# A nanobody against the strand and helix of TusB

This site posed a problem of mixed chemistry. Hydrophobic side chains lay beside acidic ones and exposed backbone, so a binder had to cover the greasy surface while supplying partners for any polar groups it buried. The target was the protein TusB from Endozoicomonadaceae bacterium Pac_P3-11-1, and the binder was a 113-residue nanobody. All structures and binding effects described here were computed, and none was measured.

Target sequence: MNTLHIVNKPGSPLALCQRAILPDDGILFIEDGVYCIKENLDDMKNLTQEQSIYCLKTDCQARGIVTIHPHISVIDYDIFVTLSCQYDQVISWF

Starting nanobody: DVQLVESGGGLVQPGGSLRLSCAASESIAKILAMAWYRQGPGEQRELVAVILKNGLTGYADSVKGRFTISRDNAKNMVYLLMSNLRPEDTAVYYCNRVSRSPWGQGTQVTVSS

The two are predicted to dock like this:
Amino acid sequence: MNTLHIVNKPGSPLALCQRAILPDDGILFIEDGVYCIKENLDDMKNLTQEQSIYCLKTDCQARGIVTIHPHISVIDYDIFVTLSCQYDQVISWF
Amino acid sequence: DVQLVESGGGLVQPGGSLRLSCAASESIAKILAMAWYRQGPGEQRELVAVILKNGLTGYADSVKGRFTISRDNAKNMVYLLMSNLRPEDTAVYYCNRVSRSPWGQGTQVTVSS
Repeated sequence: MNTLHIVNKPGSPLALCQRAILPDDGILFIEDGVYCIKENLDDMKNLTQEQSIYCLKTDCQARGIVTIHPHISVIDYDIFVTLSCQYDQVISWF
Repeated sequence: DVQLVESGGGLVQPGGSLRLSCAASESIAKILAMAWYRQGPGEQRELVAVILKNGLTGYADSVKGRFTISRDNAKNMVYLLMSNLRPEDTAVYYCNRVSRSPWGQGTQVTVSS
């Protein structure tokens, strides 16, 4: 059973997500959540060894996020919708 | 882990076509999603096409209608057929399981007159 976790801001949503996330899960940063990929890079490296990490291109562009760790897939909305089909469930951490 | 070798890149004129190939060292039949990424000069690596185990496909807006991803599980191959190429498609193209290390060396596609 694989879960796609969606995080929309830094702080508690990310912290709670990290406690729940399992190997082979995915995590998608949207809205202000894209700031997490700048601030908690070391923590994300430990987390990302077995998870897929995504961020929405439009949310990154709107917030000036231009330097992104190579393990993070910058994706369009249509790619997100397609990828979500491979997960059994989606959990939002808002 | 699965080793992935990209090939098929080259120099092509605008409007041209190329087919990229991705050879996997092990079976890809159980892999839930395979993808092609690209990274242009000074740009971030972006996912341009994805194919799921069940055959569903998705494409970035910039390539929709021009690129086609496919997989051949019997040959452990993933393909990207690129049509009507534009200069902005110039990039190093990588094949991978979605967001997984390690990455291959990629294959260079250059669209220029």

Residues are numbered sequentially along each chain, without an antibody numbering scheme. Every swap was made in the binder, on the best design so far, called the baseline.

In the starting model, the binder's framework supplied much of the interface. Its Y37 hydrogen-bonded to target S73, its L47 rested on target I75 and I79, and its E46 and K64 formed salt bridges with target K57 and D78, respectively. CDR2 lay along the helix carrying target I79, T82 and Q86, while CDR3 met the strands at target S52 and S73.

## CDR1 and CDR2 beside the helix

The design carrying L32G, in CDR1, was expected to be a stronger binder than the start. The leucine had only grazed target N2 and Q86, and the glycine made no lasting contact, so the contacts did not explain the gain. Glycine may have let the loop settle more comfortably. This design became the baseline.

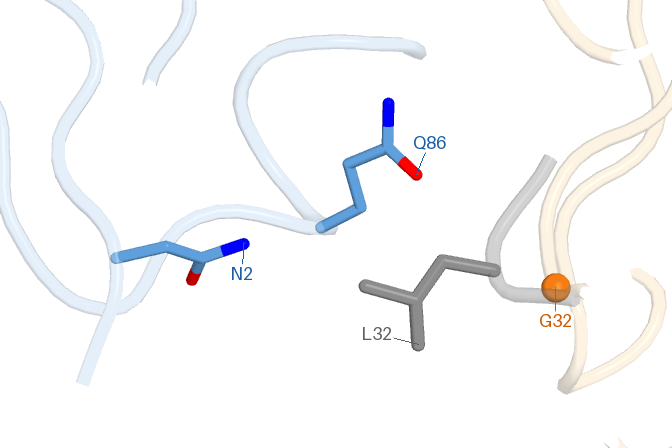
L32G near target N2 and Q86, with the old side chain in gray, the new one in orange and target residues in blue. The close-ups each come from a single predicted structure, whose polar contacts are dashed; only those that persist from model to model count as bonds in the text.

With L52S in CDR2, the modelled interaction got weaker. Leucine had leaned on target T82 and Q86, whereas the shorter serine kept only Q86. Binder A33 picked up packing and a backbone hydrogen bond with that glutamine, but the framework loosened: binder Y37 stopped packing on target S73, and binder L47 lost both its packing on target I75 and its backbone pairing with target V74. On this baseline, the leucine seemed to help seat the whole binder.

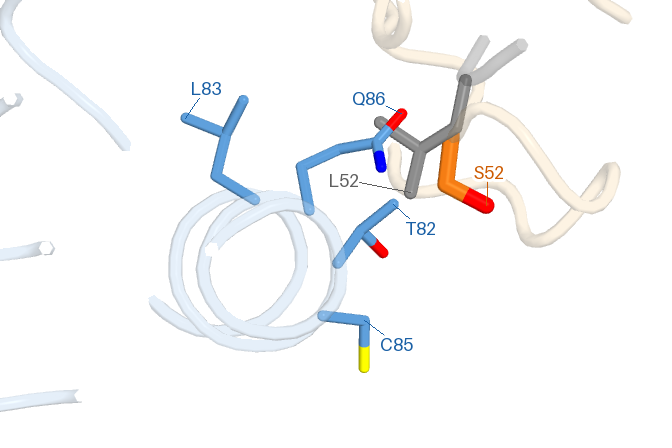
L52S beside target T82, L83, C85 and Q86.

Combining L52S with L56S was predicted to be damaging. Binder position 52 again gave up target T82, and position 56, where leucine had covered target T82 and C85, now only brushed T82. A new backbone hydrogen bond from binder G58 to target T82 apparently did not compensate. Binder L47 again lost its pairing with target V74, and binder Q44 left target I68.

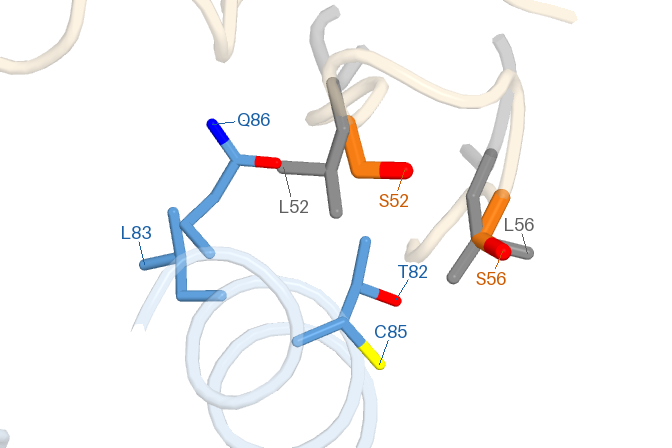
L52S and L56S with target T82, L83, C85 and Q86.

L52F together with G58N made the nanobody far less likely to bind, by the model. No reliable bound arrangement emerged, so there were no new contacts to inspect. Binder L52 had sat against target T82 and Q86, and G58 had skimmed target D78, I79 and T82. Either larger side chain might have crowded the helix.

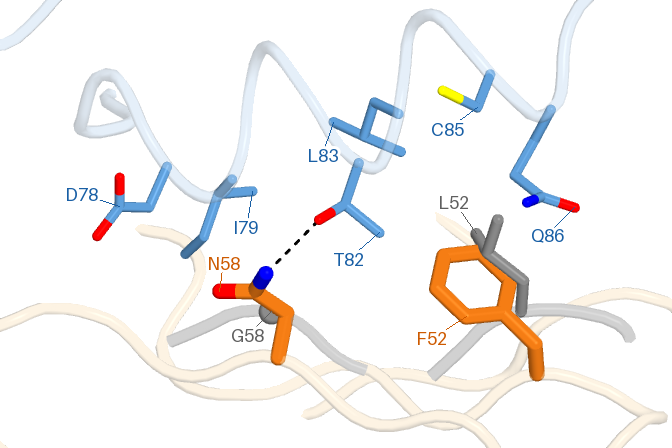
L52F and G58N by target D78, I79, T82, L83 and Q86.

The next design, V50Y with G58E, was expected to be a much weaker binder. Here too, the model could not place the nanobody with confidence. Binder V50 had nestled among target I79, T82 and L83, where tyrosine may have been too bulky, and glutamate at binder position 58 would have brought negative charge near target D78. Both this pair and the previous one replaced G58, although neither isolated its effect.

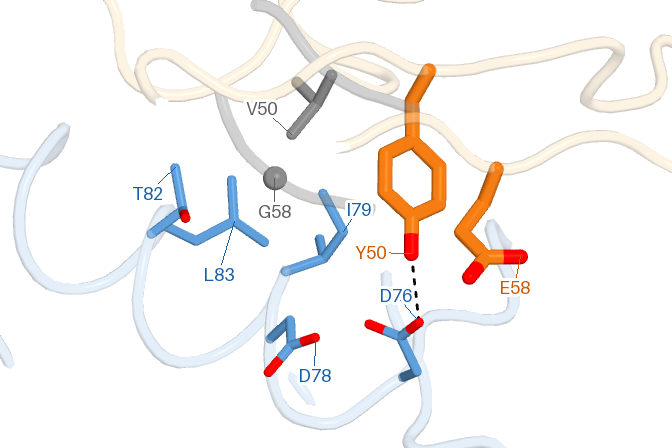
V50Y and G58E by target D76, D78, I79, T82 and L83.

## CDR3 and the polar surface around the strands

The modelled interaction weakened when Y59F in CDR2 was paired with R100N in CDR3. Binder position 59 kept its hydrogen bond to target D78, which used the backbone and needed no tyrosine hydroxyl. Arginine 100 had bonded to target S52 and the backbone of E50; asparagine instead bonded to and packed against target Q49 and H71. Binder S99 lost its bond to the target H71 backbone, and binder Y37 and V50 lost some packing. The rearranged CDR3 was a plausible cause, but the swaps were not separated.

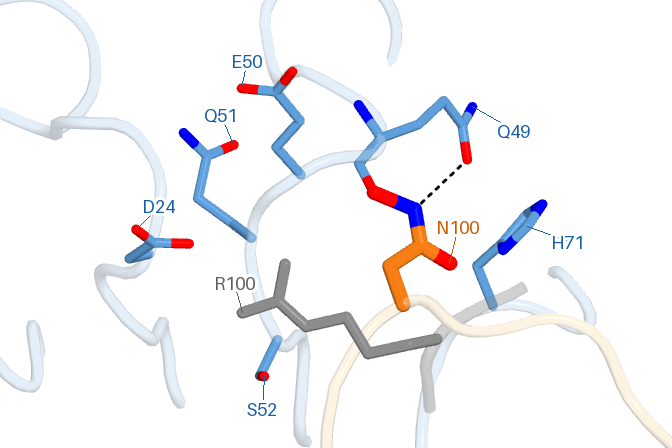
R100N among target Q49, E50, S52 and H71.

A33R in CDR1 with S99T in CDR3 was predicted to be advantageous. Alanine had scarcely reached target Q86. Arginine, long and rich in hydrogen-bond donors, packed on Q86 and bonded to target S52, Y54 and Q86. Threonine 99 gave up the serine's bonds to target H71 and lay only loosely against target E50 and S52, while binder R100 gained packing on H71 and a bond to the target T48 backbone. The arginine at 33 offered the more obvious explanation, though the gain belonged to the pair. Both swaps joined L32G in the baseline.

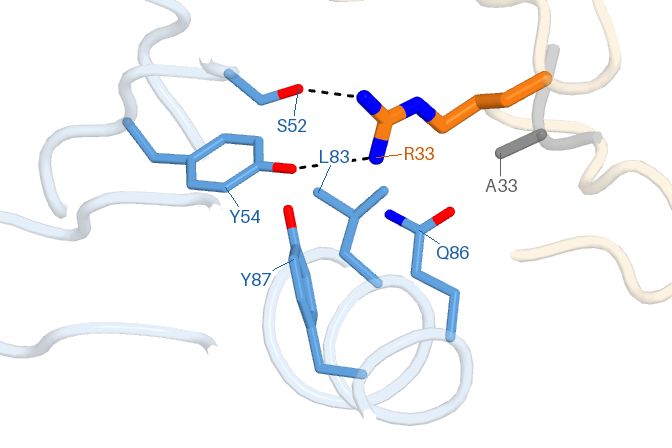
A33R facing target S52, Y54, L83, Q86 and Y87.

## The margins and middle of the helix contact

T57D, in CDR2, was predicted to be tolerated, with no clear gain. Threonine and aspartate both made only glancing contact with target T82, so the added charge probably stayed exposed to water. The baseline was kept.

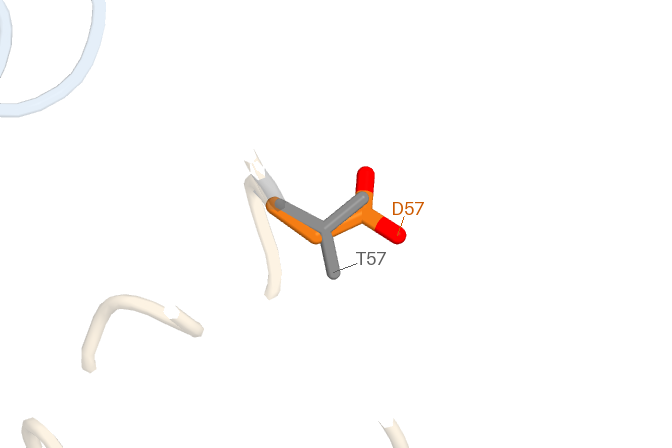
T57D, with no target residue close enough to be drawn.

The CDR1 swap K30N left the nanobody less likely to bind, by the model. Neither side chain held a steady contact with the target, so there was no direct explanation. Elsewhere, binder R33 lost its bond to target Y54, and binder D61 came close to the like charge of target D76. Removing a positive charge may also have mattered near this acidic surface.

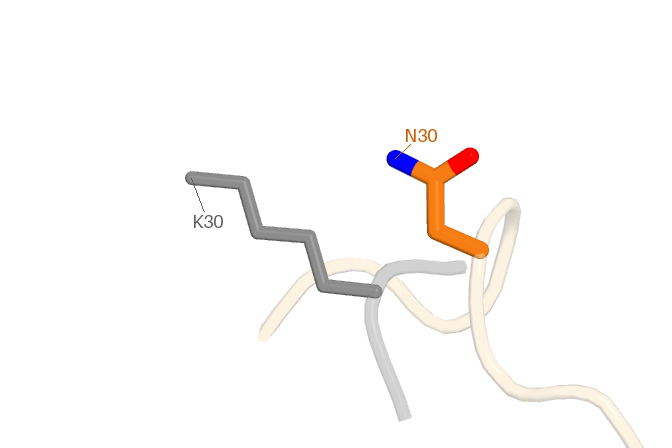
K30N, with no target residue near enough to be shown.

With V50M in CDR2 and S101L in CDR3, the modelled interaction got much weaker. Valine had packed on target T82 in this baseline, while methionine packed on L83 instead. Position 101 remained marginal, brushing target H71 as serine and P70 and H71 as leucine. Binder L52 came off target T82, binder V98 lost its backbone bond to target S52, and binder R100 lost its bond to target T48. These scattered losses suggested that the longer methionine had shifted the binder, although it was not tested alone.

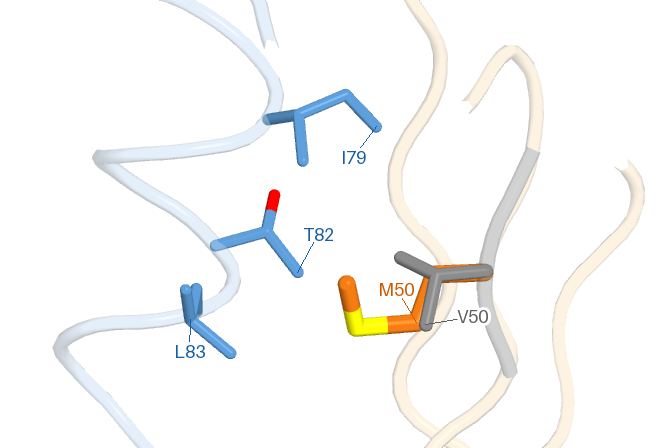
V50M against target I79, T82 and L83.

## The polar patch around target Q86 and the CDR3 edge

R33N left the predicted binding essentially unchanged, and the baseline kept its arginine. Asparagine retained a hydrogen bond to target Q86 but none to target S52 or Y54, and binder R100 lost its bond to target T48. Neither the arginine's charge nor its full reach appeared necessary.

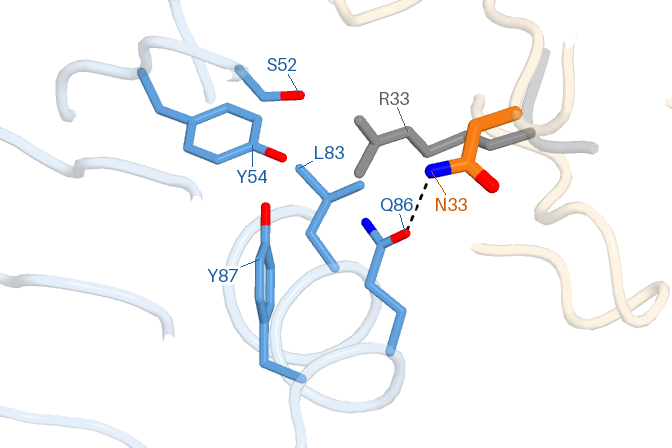
R33N near target S52, Y54, Q86 and Y87.

R33L was predicted to be severely damaging. Leucine packed on target L83 but could make none of the arginine's hydrogen bonds to target S52, Y54 and Q86. CDR2 gained contacts along the helix, while binder L47 lost its backbone pairing with target V74. Since the similarly sized asparagine had been tolerated, the likely problem was hydrophobic bulk among polar groups that needed partners.

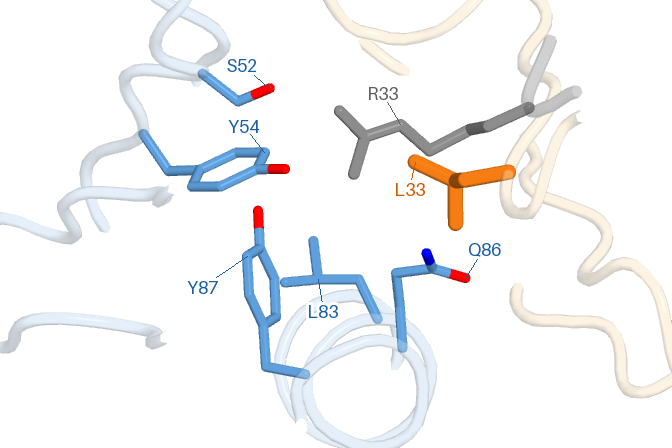
R33L near target S52, Y54, L83 and Q86.

The design with R100H was expected to bind about as well as the baseline, which stayed in place. Histidine kept the packing on target Q49 but dropped the arginine's packing on target H71 and its bond to the T48 backbone. Binder E46 gained packing on target K57. The lost CDR3 contacts seemed dispensable here.

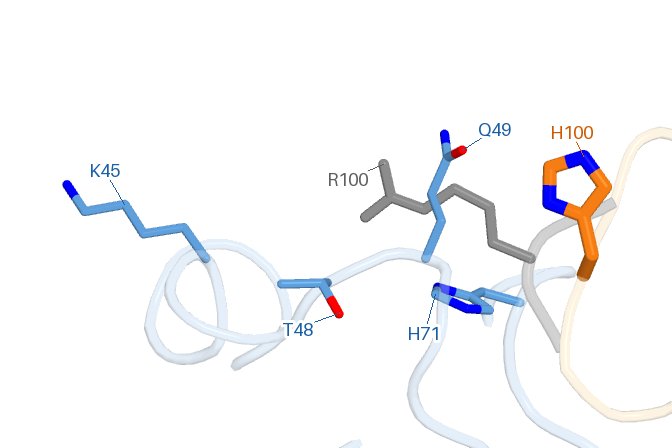
R100H with target K45, T48, Q49 and H71.

On the baseline containing R33 and T99, L52S made the nanobody more likely to bind, by the model. As before, serine kept target Q86 and gave up T82, but its neighbours responded differently. Binder R33 left target S52 and Y54 and stopped packing on Q86, instead bonding to and packing on target Y87. The backbone of binder L56 gained a bond to target Q86. The smaller serine may have made room for this polar arrangement, which was unavailable with alanine at 33. A swap previously predicted to be damaging thus entered the baseline.

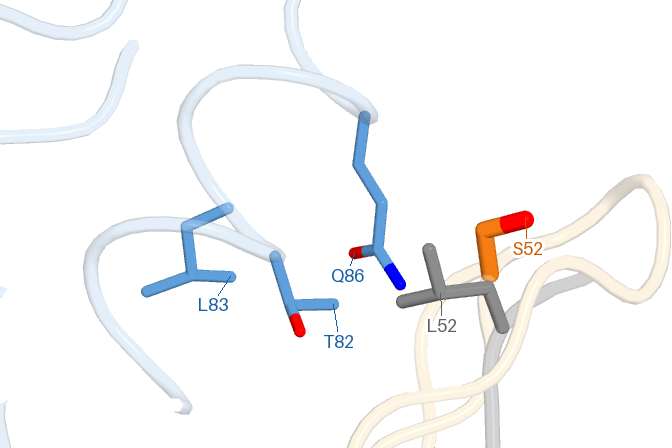
L52S next to target T82, L83 and Q86.

## CDR3 along the strand edge

M34L in CDR1 with S101L in CDR3 was predicted to be neutral, and neither was kept. Position 34 had no steady target contact with either side chain. Leucine 101 reached target P70, where serine had made no lasting contact. Binder E46 and L56 added packing on target V74 and C85, respectively, while binder R33 traded its hydrogen bond to target Q86 for packing. The extra surface contact brought no apparent net benefit.

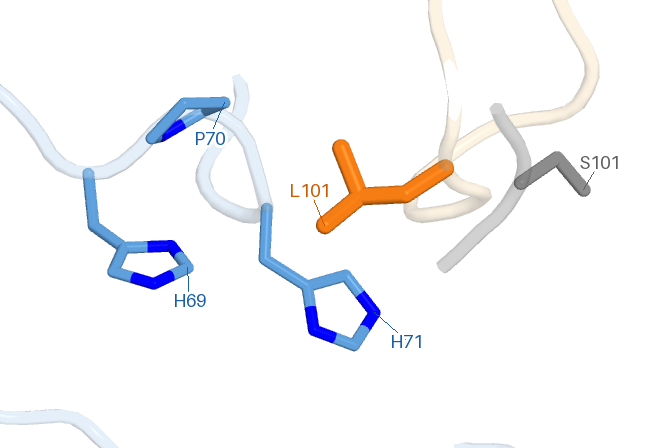
S101L beside target H69, P70 and H71.

V98G was expected to give a weaker binder. Valine's backbone had hydrogen-bonded to target S52, whereas glycine only hovered near target S52, H71 and S73. Binder W103 also lost its bond to the target P70 backbone, and binder D61 lost its backbone bond to target D78. Glycine has the same backbone bonding groups, so the branched valine probably served to hold them in position. The baseline retained V98.

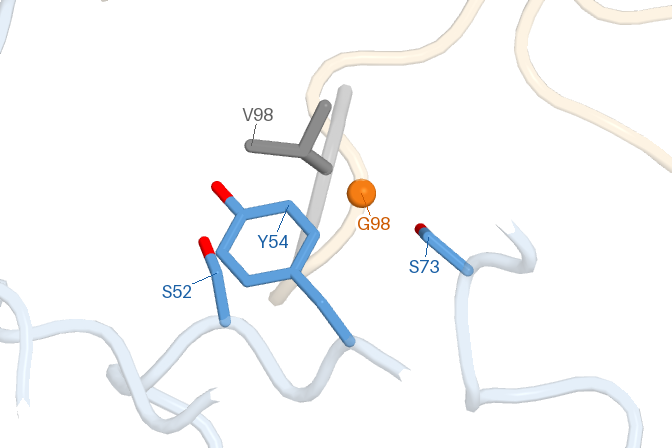
V98G by target S52, Y54 and S73.

With T99S and S101L together, the modelled interaction stayed about the same. Threonine had packed on target E50; serine bonded to the backbones of target I53, H71 and S73 and to the S73 side chain. Leucine 101, replacing a serine with no steady contact, packed on target H71 as binder R100 left it. Binder Q44 moved from target V74 toward I65 and V66. The new hydrogen bonds may simply have replaced bonds to water, and the baseline stood. S101L had now appeared in two neutral pairs, which pointed further toward V50M as the source of the earlier large loss.

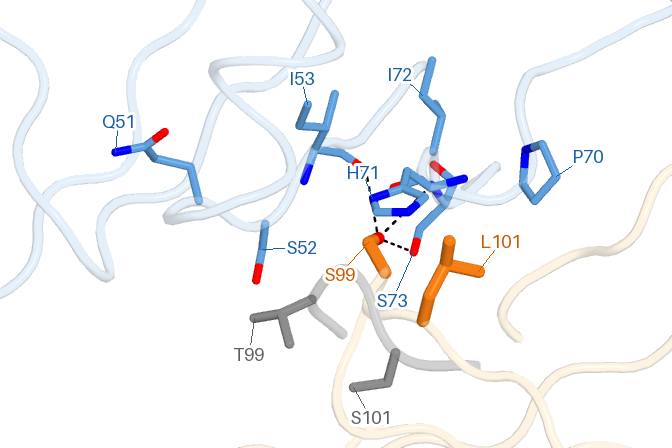
T99S and S101L along target S52, I53, P70, H71 and S73.

## The resulting interface

The best design carried L32G, A33R, L52S and S99T. It was expected to be a much stronger binder than the start, and its interface was modelled with confidence.

Final nanobody: DVQLVESGGGLVQPGGSLRLSCAASESIAKIGRMAWYRQGPGEQRELVAVISKNGLTGYADSVKGRFTISRDNAKNMVYLLMSNLRPEDTAVYYCNRVTRSPWGQGTQVTVSS

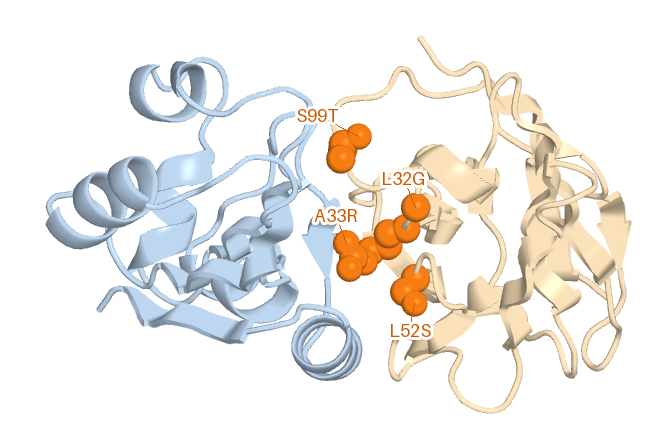
The whole final complex, with the target in pale blue, the binder in pale orange and the side chains that differ from the start as orange spheres.

The predictions favored an intact framework contact, although those positions were never swapped. Binder L47 supplied hydrophobic cover for target I75 and I79 and paired with the V74 backbone, a bond lost in several designs predicted to be weaker. Binder Y37 bonded to target S73, and the charges of binder E46 and K64 complemented target K57 and D78.

Around target Q86 and Y87, the predictions favored a polar hydrogen-bonding side chain at binder position 33, with glycine at 32. A small serine at 52 was favored only once R33 and T99 were present. In CDR3, valine at 98 was preferred to glycine, while positions 99 to 101 allowed some variation without gain.

The predictions argued against leucine at binder position 33, glycine at 98 and asparagine in place of K30. On the evidence of paired swaps only, they also argued against larger side chains at 50, 52 and 58, where the binder lay close to the target helix.